# An antibody Fv against the basic loop of MPRIP

A lysine sits at the centre of this site on human myosin phosphatase Rho-interacting protein (MPRIP), in a loop where the third CDRs of both antibody chains meet. An arginine lies next to it, and further arginines line the neighbouring strands. All structures and binding changes described here are computed predictions, not laboratory measurements.

Target sequence: KPIYGGWLLLAPDGTDFDNPVHRSRKWQRRFFILYEHGLLRYALDEMPTTLPQGTINMNQCTDVVDGEGRTGQKFSLCILTPEKEHFIRAETKEIVSGWLEMLMVYPR

Starting Fv: VH: EVQLVESGGGLVQPGRSLRLSCAASGFTFSSYAMHWVRQAPGKGLEWVSTISGSGSETYYADSVEGRFTISRDNAKNSLYLQMNSLRAEDTAVYYCAKDYGSDWGYFDSWGQGTLVTVSS VL: DIQMTQSPSSLSASVGDRVTITCRASQSIWSDLAWYQQKPGKAPKLLIYAASTLQSGVPSRFSGSGSGTDFTLTISSLQPEDVATYYCQQYDYWPLTFGQGTKVEIK

In silico complex, binder last:
Amino acid sequence: KPIYGGWLLLAPDGTDFDNPVHRSRKWQRRFFILYEHGLLRYALDEMPTTLPQGTINMNQCTDVVDGEGRTGQKFSLCILTPEKEHFIRAETKEIVSGWLEMLMVYPR
Amino acid sequence: EVQLVESGGGLVQPGRSLRLSCAASGFTFSSYAMHWVRQAPGKGLEWVSTISGSGSETYYADSVEGRFTISRDNAKNSLYLQMNSLRAEDTAVYYCAKDYGSDWGYFDSWGQGTLVTVSS
Amino acid sequence: DIQMTQSPSSLSASVGDRVTITCRASQSIWSDLAWYQQKPGKAPKLLIYAASTLQSGVPSRFSGSGSGTDFTLTISSLQPEDVATYYCQQYDYWPLTFGQGTKVEIK
């Protein structure tokens, strides 16, 4: 029951944007699929049967905010959950705006 | 079959400019990031520059930033490196390299290389 | 920048020997490491990516291991065609950086 999908760049797990060396970490290109029940999964290609590299439970999401201040990267978003922050970015303003619209429904 | 063919190398004097080209075939060019990697004679490999599939993002080694410009023409399946203000230390074989994907950072196909010699 | 240090700089071994080359990163690169083979006068060829995943078409005598900062390329039974210089390369950080290379010869 996927409701949205597309390629995004994901900051690697453990990235700390307050650490200057980590600011140069290379973002990972992943295909994200948002499912109707709030599961946001990402994988190495667009096939739904590909083993996911990871998931984000949007039902635990507390906020989705602009990421540029934290990451230094345009078209980035921060997805806040109680356990960690997830940073994604898109190639264009149009792509990131579409994702923000889809993800903003989950906080609260 | 992936093919990458570099051209445009040669002997140039310091301070001059040179433009390298790489003709690509055998894959959907616009879907892949592309890279330039160089190797000075008798030395190891040095990454020079990367451009995303769409061309919207570019990255440069510190040693060339401000002097070199990577670009691509997806309609012509071509990658370019404009090299300005050349220095003796830019002397190397320059390889065109295909990223595994849209920005993975490792190179699954390489061209044969084109030699650039910067000498008075 | 992430400094990649290979060891040894060169080695000489007999056909059939097990060969081990190491690569150390100056800080954690997780598993974002590739190995390349370069024969004299030729372009490099990808052998391994993601530290341990063998590229299609690469003989199974090649294997990779490691994560974090310490990585190993192993050739389980050296063949004459394996004479080459081997490079590791990290792709976790900009700039992308290579090790200095390990030259492998048959004695």

Binder residues carry H: for the heavy chain or L: for the light chain, while target residues have no prefix. Numbering is sequential along each chain.

In the starting model, H:Asp103 forms a salt bridge with that central lysine, Lys26, and L:Trp94 rests against it. L:Asp92 pairs with Arg25, H:Trp104 lies against Arg30 and Leu44, and CDR-H2 reaches Arg89 and Glu91. Each round is compared with the reference, meaning the best design so far.

## The light chain beside Arg25 and Gln28

Round 1 puts histidine in place of L:Asp32, and predicted binding is essentially unchanged. The aspartate, in CDR-L1, only grazes Gln28. The histidine brushes Gln28 and Arg25 without engaging either, so the starting design remains the reference.

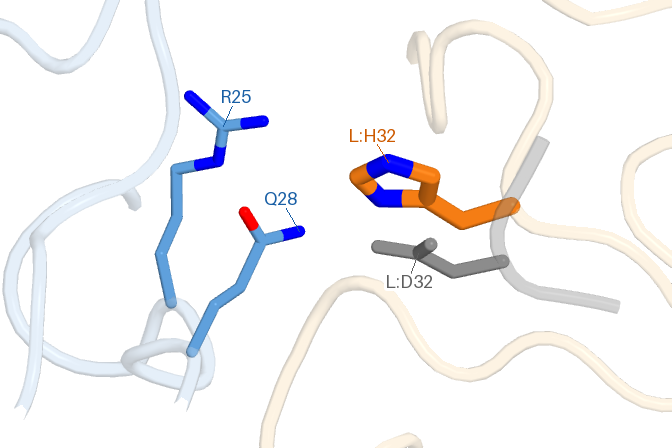
Histidine in place of L:Asp32 near Arg25 and Gln28, with the old side chain gray, the new one orange and target residues blue. In every panel, a dashed line is a polar contact in that particular model; some don't hold up in repeat predictions, and the text doesn't count them.

In round 2, tyrosine in place of L:Asp92 is predicted to impair binding. This CDR-L3 aspartate makes a salt bridge with Arg25 and a main-chain hydrogen bond with Lys26. The variant has no reliable pose to inspect, but losing the charge that faces Arg25 is a plausible cost. The aspartate stays.

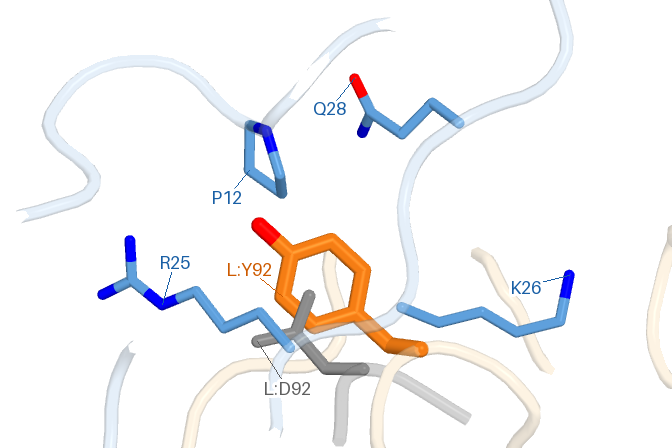
Tyrosine in place of L:Asp92, shown with Pro12, Arg25, Lys26 and Gln28.

Round 3 combines proline in place of H:Gly101 with tyrosine in place of L:Asp32, and predicted binding is improved. Where the aspartate hardly reached Gln28, the tyrosine hydrogen-bonds to it and lies against both Gln28 and Pro12. Neither glycine nor proline at H:101 holds a steady target contact here, and neighbouring H:Ser102 loses its packing against Arg29.

The tyrosine may help through its longer reach and the proline by stiffening CDR-H3, but their contributions cannot be separated. Both enter the new reference.

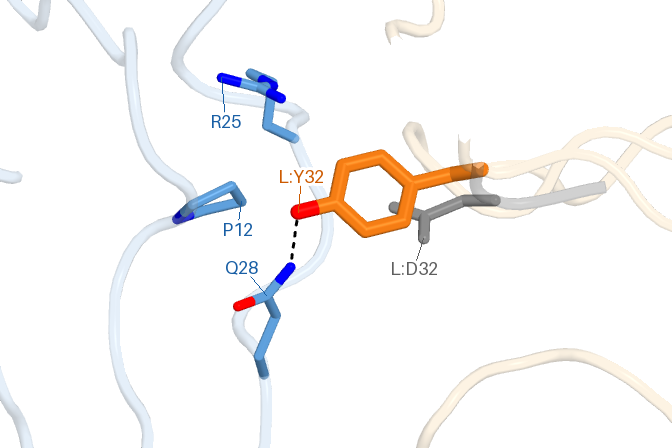
Tyrosine in place of L:Asp32, shown with Pro12, Arg25 and Gln28.

## The Lys26 loop and the Glu91 edge

Round 4 puts glycine in place of H:Pro101 and asparagine in place of H:Asp103, with a large predicted loss. In the reference, the proline has no steady partner and the aspartate only skims Lys26 and Arg29, so direct contacts explain little. The variant cannot be placed with confidence. A looser CDR-H3, the missing negative charge or both could be responsible, and neither edit is kept.

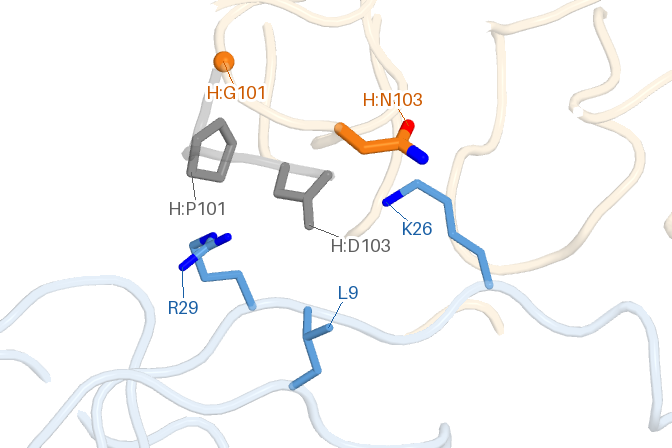
Glycine in place of H:Pro101 and asparagine in place of H:Asp103, with Leu9, Lys26 and Arg29.

Histidine in place of H:Ser56, in round 5, is predicted to be neutral. This CDR-H2 serine hydrogen-bonds to Glu91, whereas the histidine leans against it. H:Tyr59 gains a hydrogen bond to Arg89, but H:Glu57 comes up against the like-charged Glu91, and L:Tyr32 loses its packing with Gln28. These changes may roughly cancel, and the reference keeps serine.

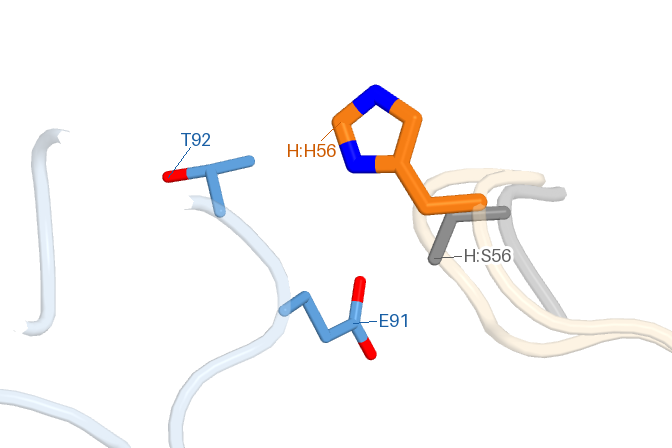
Histidine in place of H:Ser56, beside Glu91 and Thr92.

With leucine in place of L:Trp94 in round 6, predicted binding is much weaker. The tryptophan, in CDR-L3, lies against Lys26 while its backbone hydrogen-bonds to that of Ser24. The leucine variant yields no trustworthy pose. An indole offers a broad face for a lysine's long side chain, which a small branched group probably cannot match. Tryptophan is retained.

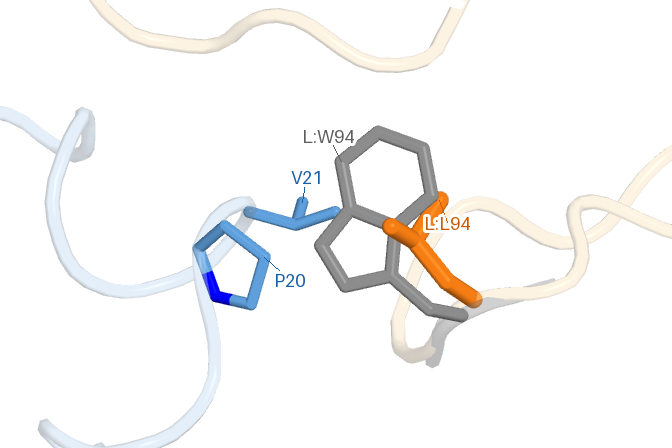
Leucine in place of L:Trp94, with the old binder laid onto the new pose and Pro20 and Val21 drawn.

Round 7 tries arginine in place of H:Ser56 and leaves predicted binding about the same. The hydrogen bond to Glu91 gives way to packing against Glu91 and Thr92, with no salt bridge despite the opposite charges. H:Trp104 gains contact with Arg30, while H:Glu57 again nears Glu91. On the light chain, L:Tyr32 loses packing with Gln28 and L:Tyr93 with Val21. The reference stands.

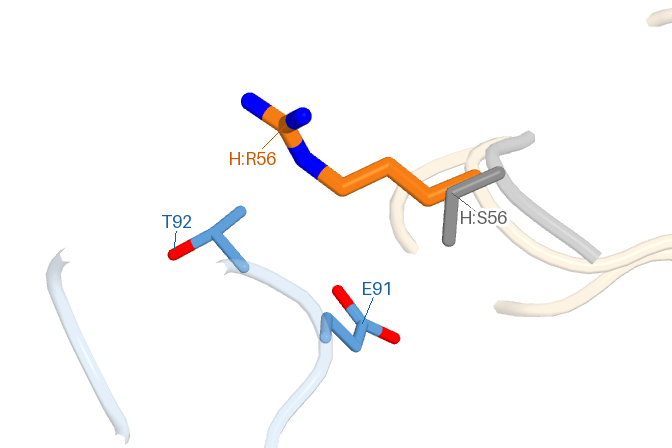
Arginine in place of H:Ser56, beside Glu91 and Thr92.

In round 8, glycine in place of H:Pro101 together with phenylalanine in place of H:Asp103 is predicted to be strongly deleterious. The outgoing residues make little direct contact, and the variant's pose is too uncertain to interpret. This pair and that of round 4 both remove the proline and the negative charge, so either loss could matter. Both edits are discarded.

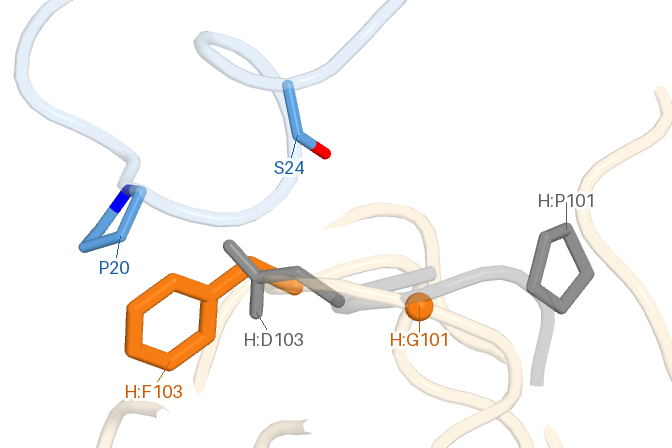
Glycine in place of H:Pro101 and phenylalanine in place of H:Asp103, with the old binder laid onto the new pose and Pro20 and Ser24 drawn.

Round 9 puts tyrosine in place of H:Ser56, and predicted binding is stronger. The tyrosine trades serine's hydrogen bond for packing against Glu91 and Thr92, and H:Glu57 once more sits close to Glu91. Arginine touched the same residues without benefit, so those contacts alone do not explain the gain. The broad ring may fit this edge better, and unlike histidine and arginine it costs no light-chain packing. H:Tyr56 joins the reference.

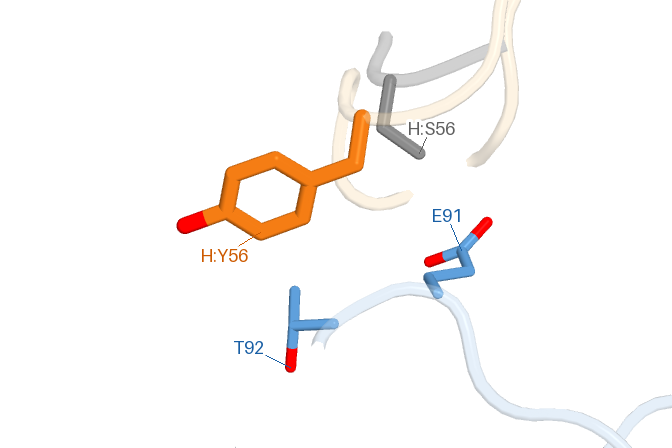
Tyrosine in place of H:Ser56, beside Glu91 and Thr92.

## CDR-H3 along Arg29 and Arg30

Tryptophan in place of H:Asp103, in round 10, brings a predicted loss. The aspartate is only lightly in touch with Lys26 and Arg29. The tryptophan spreads over Leu9, Gln28 and Arg29, makes a backbone hydrogen bond to Lys26 and also bonds to the backbone of Trp27. L:Leu96 gains contact with Lys26, but L:Tyr32 loses its hydrogen bond to Gln28.

That lost bond, or the removal of an acid from basic surroundings, may outweigh the added packing. The edit is dropped.

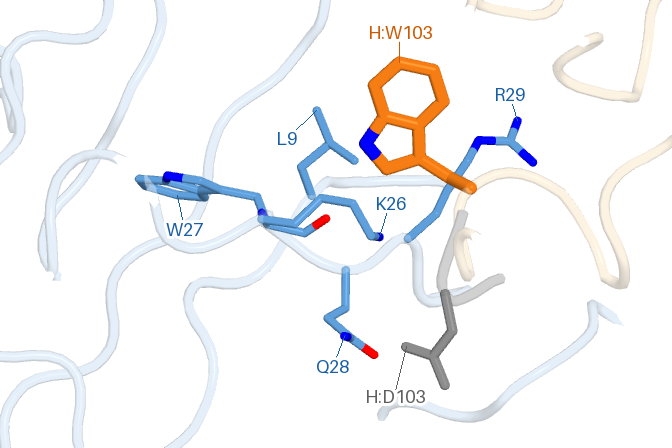
Tryptophan in place of H:Asp103, with the old binder laid onto the new pose and Leu9, Lys26, Trp27, Gln28 and Arg29 drawn.

Round 11 puts glutamate in place of H:Trp104, and predicted binding is greatly improved. In the reference, the tryptophan contributes a backbone hydrogen bond to Lys26, with no firm contact from its ring. The glutamate instead forms a salt bridge with Arg30. Next door, H:Asp103 regains its salt bridge with Lys26, and H:Glu57 is no longer close to Glu91.

The likely reading is that an underused aromatic gives way to a charge that complements this basic strand. The variant becomes the reference.

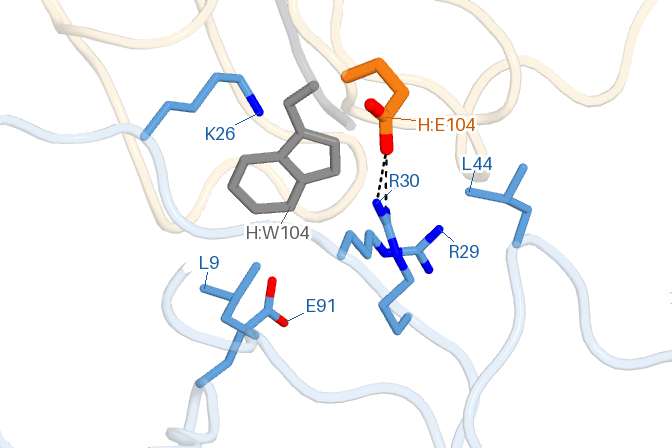
Glutamate in place of H:Trp104, shown with Leu9, Lys26, Arg29, Arg30, Leu44 and Glu91.

## Both chains around Arg25 and Lys26

Predicted binding is reduced in round 12, with glutamine in place of L:Trp94. Glutamine preserves both the main-chain bond to Ser24 and the packing against Lys26, and H:Tyr56 gains a hydrogen bond to the Glu91 backbone. However, L:Trp30 comes away from Asp13 and Gly14. Taken with the leucine result, this suggests that the indole's size helps seat the light chain. The reference keeps it.

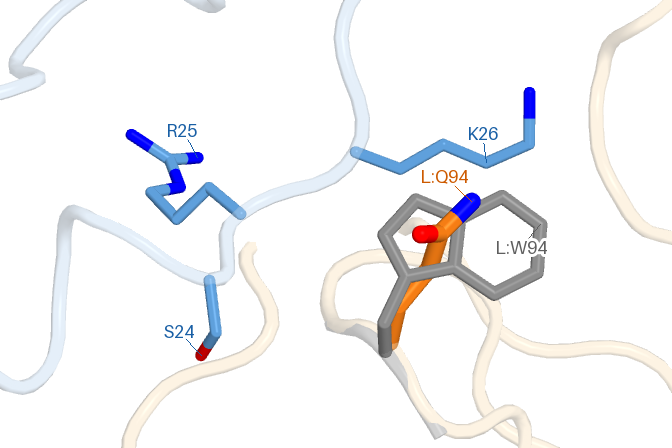
Glutamine in place of L:Trp94, beside Ser24, Arg25 and Lys26.

Glutamine in place of H:Asp103, in round 13, is predicted to be neutral. By now the aspartate holds Lys26 through a salt bridge and a backbone hydrogen bond, and rests against Arg29. Glutamine keeps only the Arg29 contact, while H:Glu104 picks up a backbone bond to Lys26. The charge at H:103 thus looks dispensable here, perhaps because another acid is adjacent. The reference is unaltered.

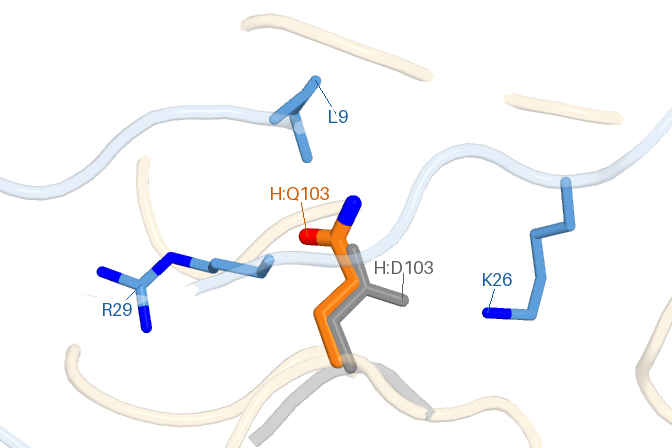
Glutamine in place of H:Asp103, shown with Leu9, Lys26 and Arg29.

Round 14 pairs tryptophan in place of L:Gln27 with glutamine in place of L:Asp92, and predicted binding is weaker. The new tryptophan settles against Val21, which L:Gln27 only brushed. At L:92 the main-chain bond to Lys26 survives, but the salt bridge with Arg25 becomes an ordinary hydrogen bond. L:Trp30 also loses Asp13 and Gly14. A cost from the missing charge would agree with round 2, though neither edit is tested alone. Neither is carried forward.

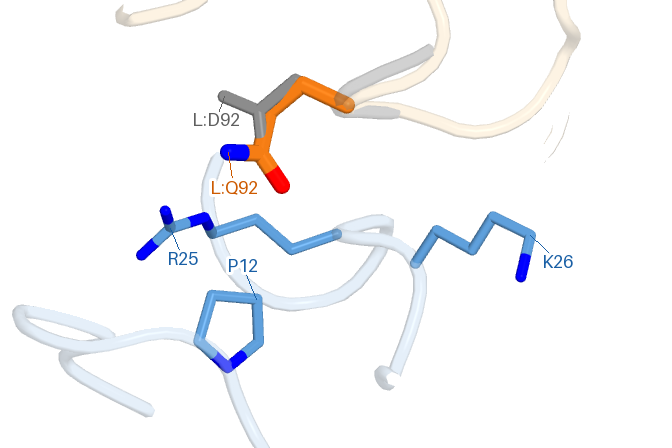
Glutamine in place of L:Asp92, shown with Pro12, Arg25 and Lys26.

## The whole interface

The best design is the reference set in round 11, carrying H:Tyr56, H:Pro101, H:Glu104 and L:Tyr32. Its predicted binding is much stronger than that of the starting Fv, and its interface is modelled with confidence.

Final Fv: VH: EVQLVESGGGLVQPGRSLRLSCAASGFTFSSYAMHWVRQAPGKGLEWVSTISGSGYETYYADSVEGRFTISRDNAKNSLYLQMNSLRAEDTAVYYCAKDYPSDEGYFDSWGQGTLVTVSS VL: DIQMTQSPSSLSASVGDRVTITCRASQSIWSYLAWYQQKPGKAPKLLIYAASTLQSGVPSRFSGSGSGTDFTLTISSLQPEDVATYYCQQYDYWPLTFGQGTKVEIK

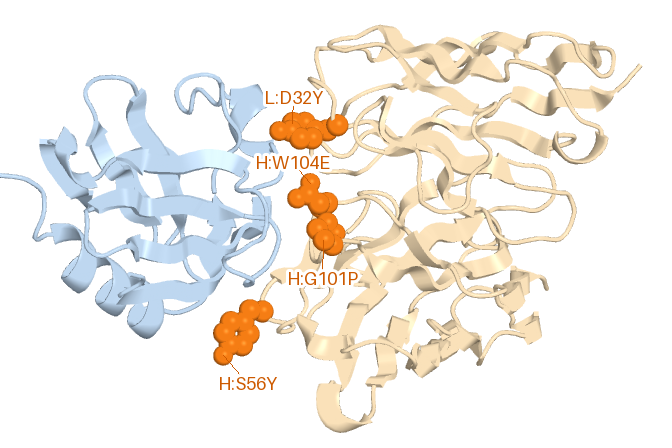
The final complex, with the target pale blue, the binder pale orange and side chains that differ from the start as orange spheres.

The predictions favor acids aimed at particular arginines: H:Glu104 at Arg30 and L:Asp92 at Arg25. H:Glu57 also pairs with Arg89, although no edit tests it. At H:103, beside Lys26, aspartate and glutamine serve about equally once H:Glu104 is present.

Around these charges, they favor tryptophan at L:94 against Lys26 and tyrosine at H:56 against Glu91 and Thr92. Tyrosine at L:32, bonded to Gln28, and proline at H:101, which meets Leu44 in the final model, are supported as a pair.

The changes to avoid, on these predictions, are a smaller side chain at L:94, an uncharged one at L:92, tryptophan at H:103, and giving up H:Pro101 and H:Asp103 together. Along the basic strand, a well-placed carboxylate is expected to do more than added aromatic bulk.